Mutating a minibinder against the glycerol operon regulatory protein

The target was the bacterial glycerol operon regulatory protein.

Target sequence: MDCENDNSIKSISRALDILEVLAMHKDGLGITEIARKAGLCKSTAHRIAATLVERGYVEHDRTPGNYRLGLKYIEIASFYINSLELQTEARPFLWELTSQLGLTAHLGILDAHEVVYVEKLDLFPNVRLYSQIGFRVPAYCSSLGKCLLSGLSSGELEAVMARCPFERFTDRTITNLKELKQELRQVRLQGWALDNEEHDIDYRCVGAPIFDYRGDVIAAVSASGSSSNLTDERIPMVVEKVKDSAMNISQRLGYVP

Starting binder sequence: MSVEEQIQAVNIELLDLIFGVQKLRKIPNEEQSKRALELFARLKDLIKETGNRDYDSVYAYAYIIMPDFLKDTPYLPVHFKVAQ

In silico complex, binder last:
Amino acid sequence: MDCENDNSIKSISRALDILEVLAMHKDGLGITEIARKAGLCKSTAHRIAATLVERGYVEHDRTPGNYRLGLKYIEIASFYINSLELQTEARPFLWELTSQLGLTAHLGILDAHEVVYVEKLDLFPNVRLYSQIGFRVPAYCSSLGKCLLSGLSSGELEAVMARCPFERFTDRTITNLKELKQELRQVRLQGWALDNEEHDIDYRCVGAPIFDYRGDVIAAVSASGSSSNLTDERIPMVVEKVKDSAMNISQRLGYVP
Amino acid sequence: MSVEEQIQAVNIELLDLIFGVQKLRKIPNEEQSKRALELFARLKDLIKETGNRDYDSVYAYAYIIMPDFLKDTPYLPVHFKVAQ
């Protein structure tokens, strides 16, 4: 399937490849490693990297000589992100949620059978957390995902989950569509979802759906933390706060309950 | 107080200020705008002082929300005004 590439501009594709390689390496890479991972000769990788450095997309540290992502792509992305009504309206409520609970607040959307994180806030930024903006987690084992899936019709759910492998992450993971449907029915009835160590042992999450003006579930908000912090005793209060946050955001988006 | 604790305290104060105003759908006044800019500059300096790139996400998030917060004020600095 190679004829489509006659219309591609190889130097642009190669620049994007380098950016994607560097996105996976926060501390940066040397030019030899960039060339290897991007499938380029060293001289080509060097010339493209130099252009990206000139334009601010890449930074080059003289010591140890590594290249890493620069701030230019964030500058451009900020215009896009700030034009999105969902993220803009949600931020104050996400901050309120994390401030009141001392838990990490997330905002997520559904893409196929995965959740994409689109906002994350907490009081104590943990720069090593894997739930970064843009990261993906399987929907069936996350509270955000269960909220998002609960908004789908039965036919839509079956289509979305048709290619899901239902990987088991813990002894608590739901691993088949029948059990997932039962869980989602409960989520629809109660208006919130729990991730009870279903993806990571010692990690729990409470989520609630966000509705747009049509009443469709378009996003979800959650509060998450260690099981020692988000205890069984705390869950009823956390549920109340997360549902309130989700309703406030929904109303800002034009939802009339 | 460690540099990390200072980063946390400055970040919390900045977000409290910005999101407190935005939750009420208000435009920040002169005092709020200048304080936000001061906190942002201090946050940037503290993160640079650590040399720890793990804090880049804290800086990036603050960079994203500052132009939105200041957009309707005379205090939005030129470096936040990216041409479209």
């Amino acid at each position: 399937m190679d004829c489509e590439n006659d219309n591609s501009i190889k130097s642009i594709s190669r620049a994007l490849d380098i950016l994607e390689v560097l996105a996976m390496h926060k501390d940066g890479l040397g030019i030899t490693e960039i060339a290897r991972k991007a499938g380029l000769c060293k001289s080509t990788a060097h010339r493209i990297a130099a252009t990206l450095v000139e334009r601010g997309y890449v930074e080059h540290d003289r010591t140890p000589g590594n290249y890493r992502l620069g701030l230019k792509y964030i500058e451009i992305a900020s215009f896009y992100i700030n034009s999105l009504e969902l993220q803009t309206e949600a931020r104050p409520f996400l901050w309120e949620l994390t401030s009141q609970l001392g838990l990490t607040a997330h905002l997520g959307i559904l893409d196929a059978h995965e959740v994409v994180y689109v906002e994350k806030l907490d009081l104590f930024p943990n720069v090593r957390l894997y739930s970064q903006i843009g990261f993906r987690v399987p929907a069936y084992c996350s509270s955000l995902g269960k909220c998002l899936l609960s908004g789908l019709s039965s036919g839509e759910l079956e289509a979305v989950m048709a290619r899901c492998p239902f990987e088991r992450f813990t002894d608590r993971t739901i691993t088949n569509l029948k059990e997932l449907k039962q869980e989602l029915r409960q989520v629809r009835l109660q208006g919130w979802a729990l991730d009870n160590e279903e993806h990571d042992i010692d990690y729990r999450c409470v989520g609630a759906p966000i509705f747009d003006y049509r009443g469709d579930v378009i996003a979800a908000v959650s509060a998450s933390g260690s099981s020692s912090n988000l205890t069984d005793e705390r869950i009823p209060m956390v549920v109340e706060k997360v549902k309130d946050s989700a309703m406030n955001i929904s109303q800002r988006l034009g939802y009339v309950p | 107080m460690s540099v990390e604790e200072q980063i946390q305290a400055v970040n919390i104060e900045l977000l409290d200020l910005i999101f407190g105003v935005q939750k009420l759908r208000k435009i920040p006044n002169e005092e709020q705008s200048k304080r936000a800019l001061e906190l942002f500059a201090r946050l940037k300096d503290l993160i640079k002082e650590t040399g720890n790139r793990d804090y880049d996400s804290v800086y990036a998030y603050a960079y994203i929300i500052m132009p939105d917060f200041l957009k309707d004020t005379p205090y939005l600095p030129v470096h936040f005004k990216v041409a479209q």

All structures and effects on binding described here were computed, and none has been tested by experiment.

The P67->V variant, modelled in complex with the target, appeared to be a stronger binder than the starting design. The proline, in the binder's third helix, had only grazed target N82, whereas valine rested against target F79. Giving that aromatic ring a nonpolar neighbour probably helped, even though binder D54 lost its salt bridge to target R128. This design became the parent for further mutations.

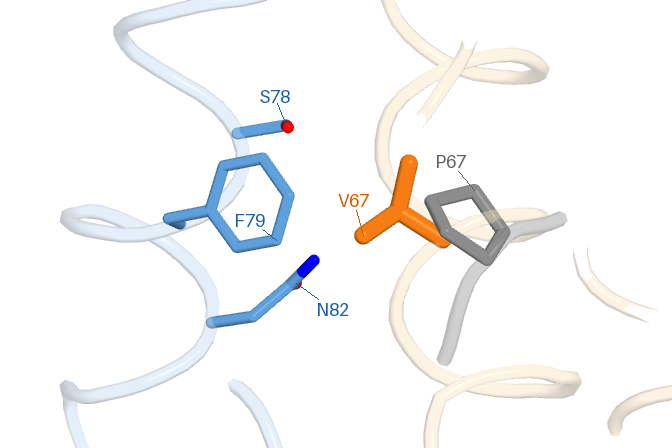
P67->V, with the old side chain in gray, the new one in orange, and target S78, F79 and N82 in blue. These views use one predicted model apiece and draw its polar contacts as dashes; the text goes by what most predictions agree on, which may be fewer bonds.

The prediction for I12->Y was essentially unaltered binding. In the first helix, tyrosine lay against target W95 and L123 just as isoleucine had. The larger ring found no new partner, and the parent kept I12.

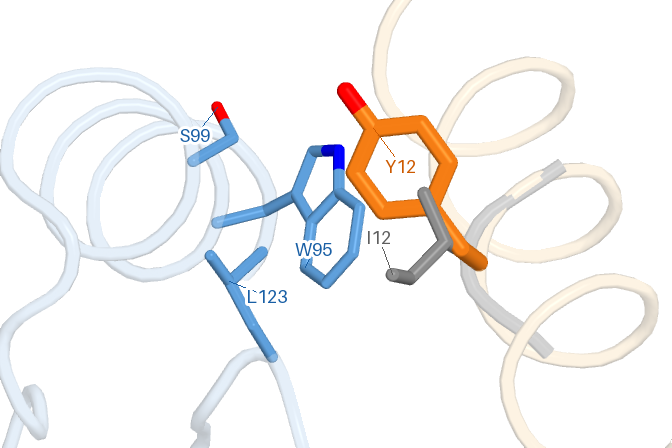
I12->Y beside target W95, S99 and L123.

With Y61->L, affinity for the target was expected to decrease. Leucine preserved this third-helix position's contact with target L121, but it could not make the tyrosine's hydrogen bond to target E119. Losing that polar link was the likely cost, and the mutation was dropped.

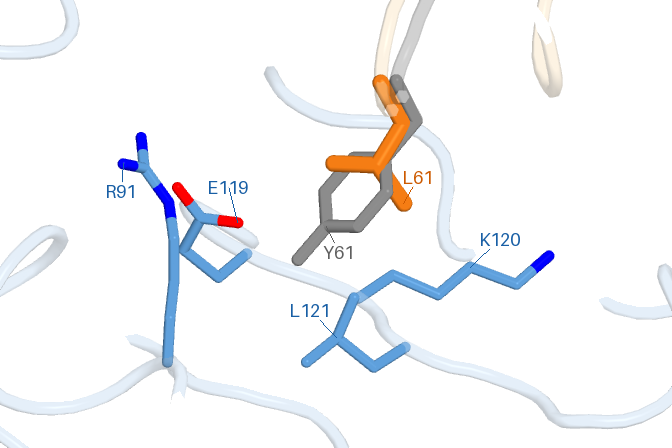
Y61->L with target R91, E119, K120 and L121.

For the R53->K variant, the predicted strength of binding held steady. Lysine, in the third helix, stayed close to the like-charged target R68 and gave up the arginine's salt bridge to target E59. A new bridge between binder D56 and target R68 may have compensated. The parent was unchanged.

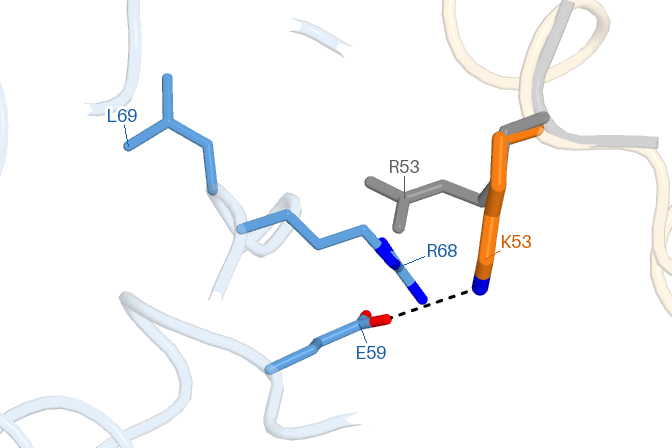
R53->K near target E59, R68 and L69.

Modelled with the target, the L15->F design seemed to bind more strongly than the parent. Leucine in the first helix had touched target W95, and phenylalanine kept that contact while also reaching target L121. Binder Y61 settled against target E119 as well. The broader ring plausibly covered this hydrophobic patch more fully, and the mutation was carried forward.

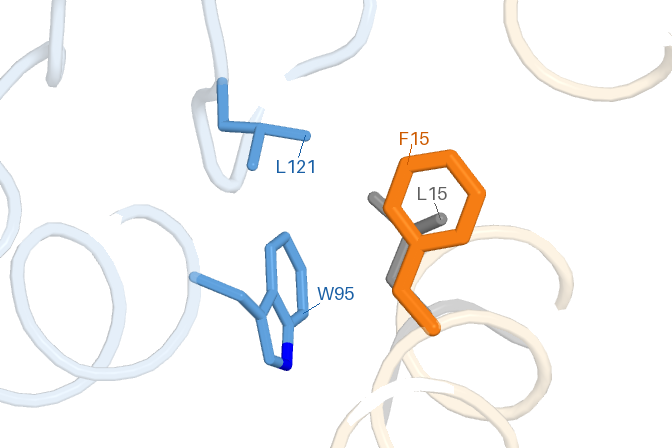
L15->F with target W95 and L121.

The calculation for H79->F pointed to improved binding. Neither histidine nor phenylalanine at this fourth-helix position made lasting contact with the target. Elsewhere, however, binder Y63 came to lie against target I74, and binder F80 against target F79. The benefit may therefore have been indirect, perhaps through a change in how the binder's helices sat together. This design became the new parent.

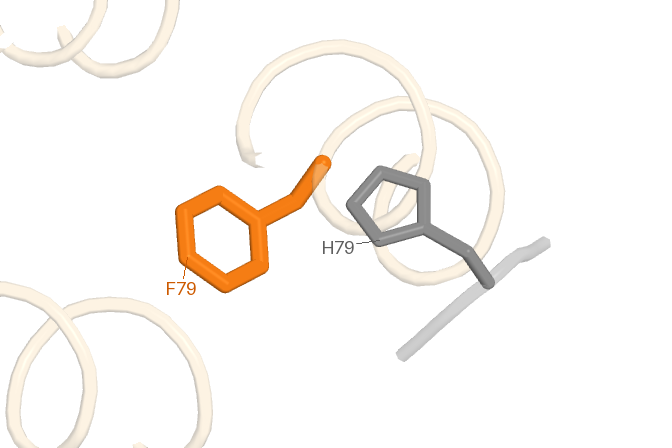
H79->F, with the old binder laid onto the new pose and no target residue near enough to draw.

After F80->W, affinity was predicted to stay put. Either aromatic side chain, projecting from the fourth helix, leaned on target F79. Tryptophan's extra surface reached nothing further, and the parent retained F80.

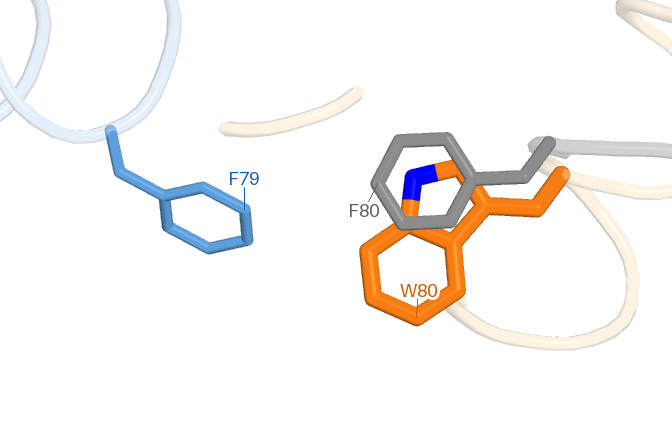
F80->W next to target F79.

For the D68->N design, computed binding strength remained about the same. Asparagine resembles aspartate in shape but has no charge, and it maintained the contact from the third helix to target N82. The salt bridges from binder R25 to target E89 and from binder R53 to target E59 disappeared, which suggested that they contributed little. The mutation was not kept.

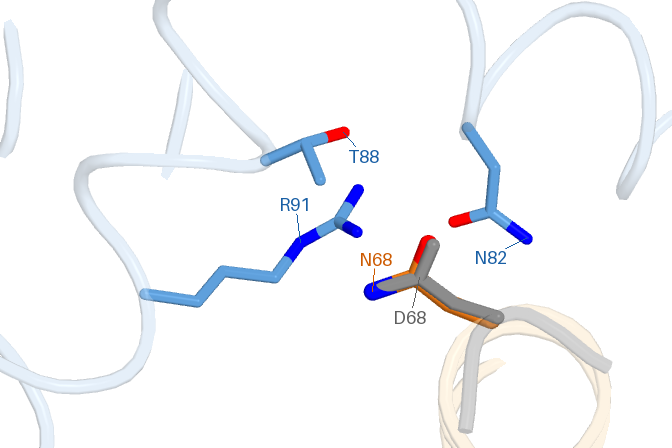
D68->N with target N82, T88 and R91.

In the modelled complex, the I64->F variant looked like a weaker binder. Like isoleucine at this third-helix site, phenylalanine sat against target S78 and I81, with a backbone hydrogen bond to target N82. It even added a contact with target I74, so the contacts alone did not explain the decline. The ring may have fitted less comfortably than the compact, branched isoleucine, which stayed in the parent.

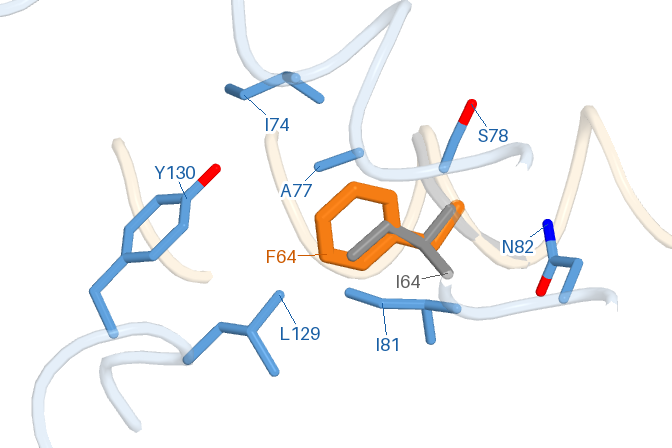
I64->F among target I74, A77, S78, I81 and N82.

Modelling of A60->G indicated little change in binding. Alanine's methyl group, in the third helix, had rested on target I74, which glycine hardly reached. That small contact was apparently dispensable, but removing it brought no advantage, and A60 remained.

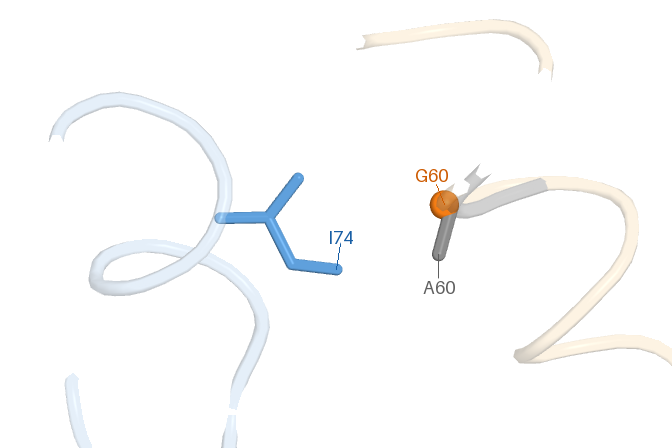
A60->G beside target I74.

With D16->S, affinity was expected to stay near the parent's. Serine took over the aspartate's hydrogen bond from the first helix to target W95, suggesting that a small polar group sufficed and the negative charge was optional. The parent stayed as it was.

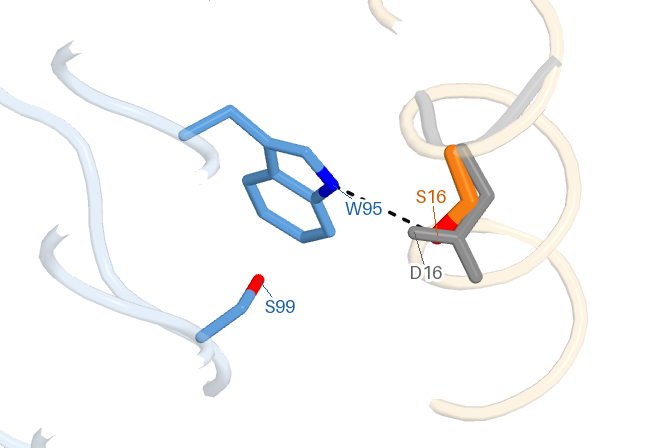
D16->S with target W95 and S99.

When R53->K was made again, on a parent that now carried F15 and F79, the predicted strength of binding persisted. Here arginine formed salt bridges with target E59 and D61, at the price of sitting near the positive charge of target R68. Lysine still touched R68 but lost the bridges along with the close approach of like charges. Those changes may have roughly cancelled, and arginine was retained.

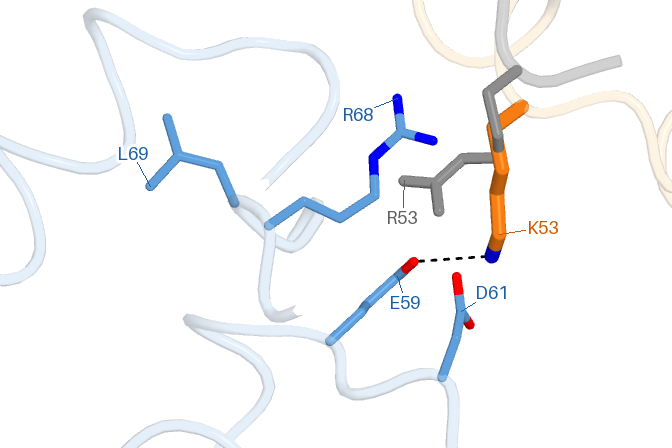
R53->K with target E59, D61, R68 and L69.

The Y55->I design, as modelled, seemed to bind more weakly. Neither the parent's tyrosine nor the isoleucine at this third-helix position engaged the target consistently, and the only gain elsewhere was a contact between binder V58 and target V127. The contacts offered no clear reason for the loss, and the mutation was discarded.

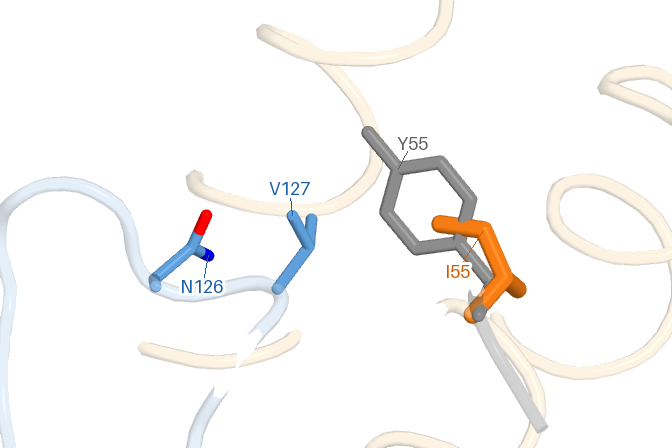
Y55->I near target N126 and V127.

The computed result for I27->T was binding much like the parent's. This loop position had no stable contact with the target before or after, which probably explained why trading a hydrophobic side chain for a smaller, polar one mattered little. The parent kept I27.

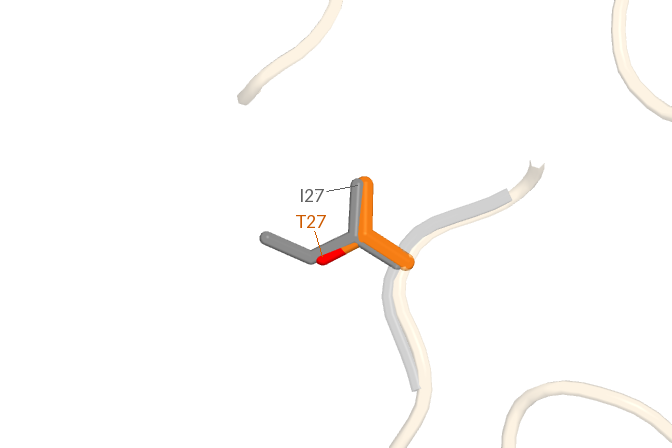
I27->T, with no target residue close enough to show.

Following D68->L, affinity was predicted to fall. Leucine still met target N82 and also reached target T88, but binder Y61 no longer nestled against target E119. Since asparagine had been tolerated here, the position seemed to suit a polar side chain, charged or not, better than a greasy one. Aspartate stayed.

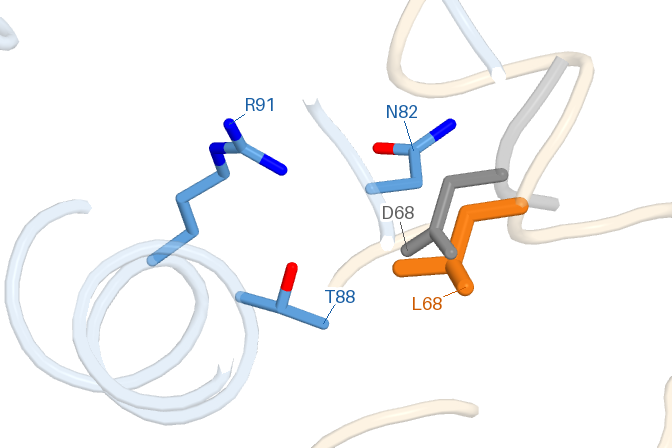
D68->L with target N82, T88 and R91.

For the Y61->M variant, modelled binding strength declined. Methionine touched target L121 but lost the tyrosine's hydrogen bond and packing with target E119. Binder F15 also parted from target L121, and binder I65 from target R91. Together with the leucine result, this suggested that a hydrophobic chain alone could not replace the hydroxyl-bearing ring, which the parent kept.

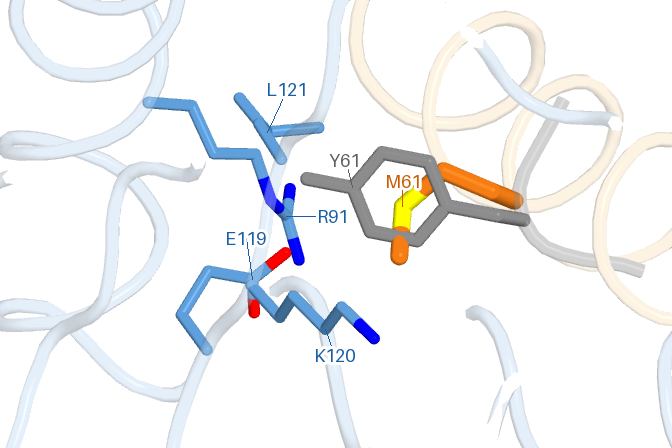
Y61->M with target R91, E119, K120 and L121.

Modelled alongside the target, the F19->D variant appeared to be a far weaker binder. From the first helix, phenylalanine had nested among target R91, P92, W95 and L121. With aspartate, the binder could not be placed reliably, so its contacts were unknown. A short, charged side chain was presumably a poor substitute on this largely nonpolar surface, where burying a charge would be costly. The mutation was rejected.

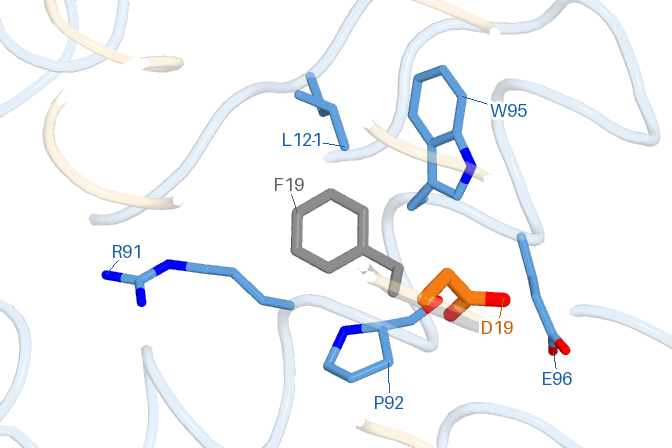
F19->D with target R91, P92, W95, E96 and L121.

The best design overall combined P67->V, L15->F and H79->F. It was predicted to bind far better than the starting design, and its interface was modelled with confidence.

Final binder sequence: MSVEEQIQAVNIELFDLIFGVQKLRKIPNEEQSKRALELFARLKDLIKETGNRDYDSVYAYAYIIMVDFLKDTPYLPVFFKVAQ

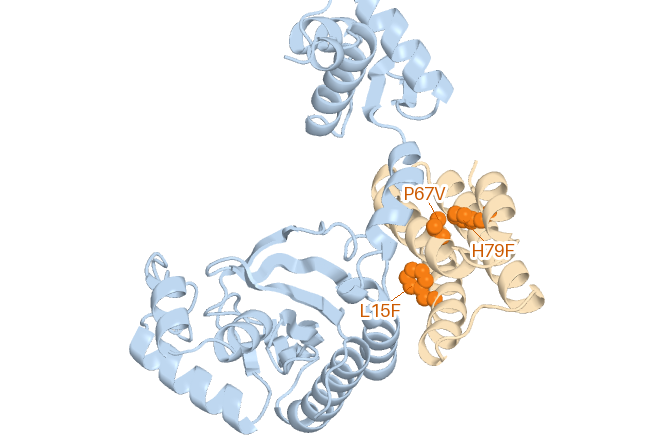
The whole final complex, with the target in pale blue, the binder in pale orange, and the side chains that differ from the start as orange spheres.

Against this target, the predictions favored hydrophobic cover for the patch around its W95 and L121, supplied by aromatic rings at binder positions 15 and 19, with isoleucine or tyrosine at 12. They also favored tyrosine at binder position 61, able to touch target L121 while hydrogen bonding to target E119. Along the target helix running through I74, S78 and F79, the preferred binder offered isoleucine at 64, valine at 67 and an aromatic ring at 80, apparently with indirect help from its own phenylalanine at 79.

Small polar side chains served at binder positions 16 and 68 without needing a charge, and either arginine or lysine served at 53. The changes to avoid, going by the predictions, were aspartate at 19, aliphatic replacements for the tyrosines at 55 and 61, a bulky ring at 64, and leucine at 68.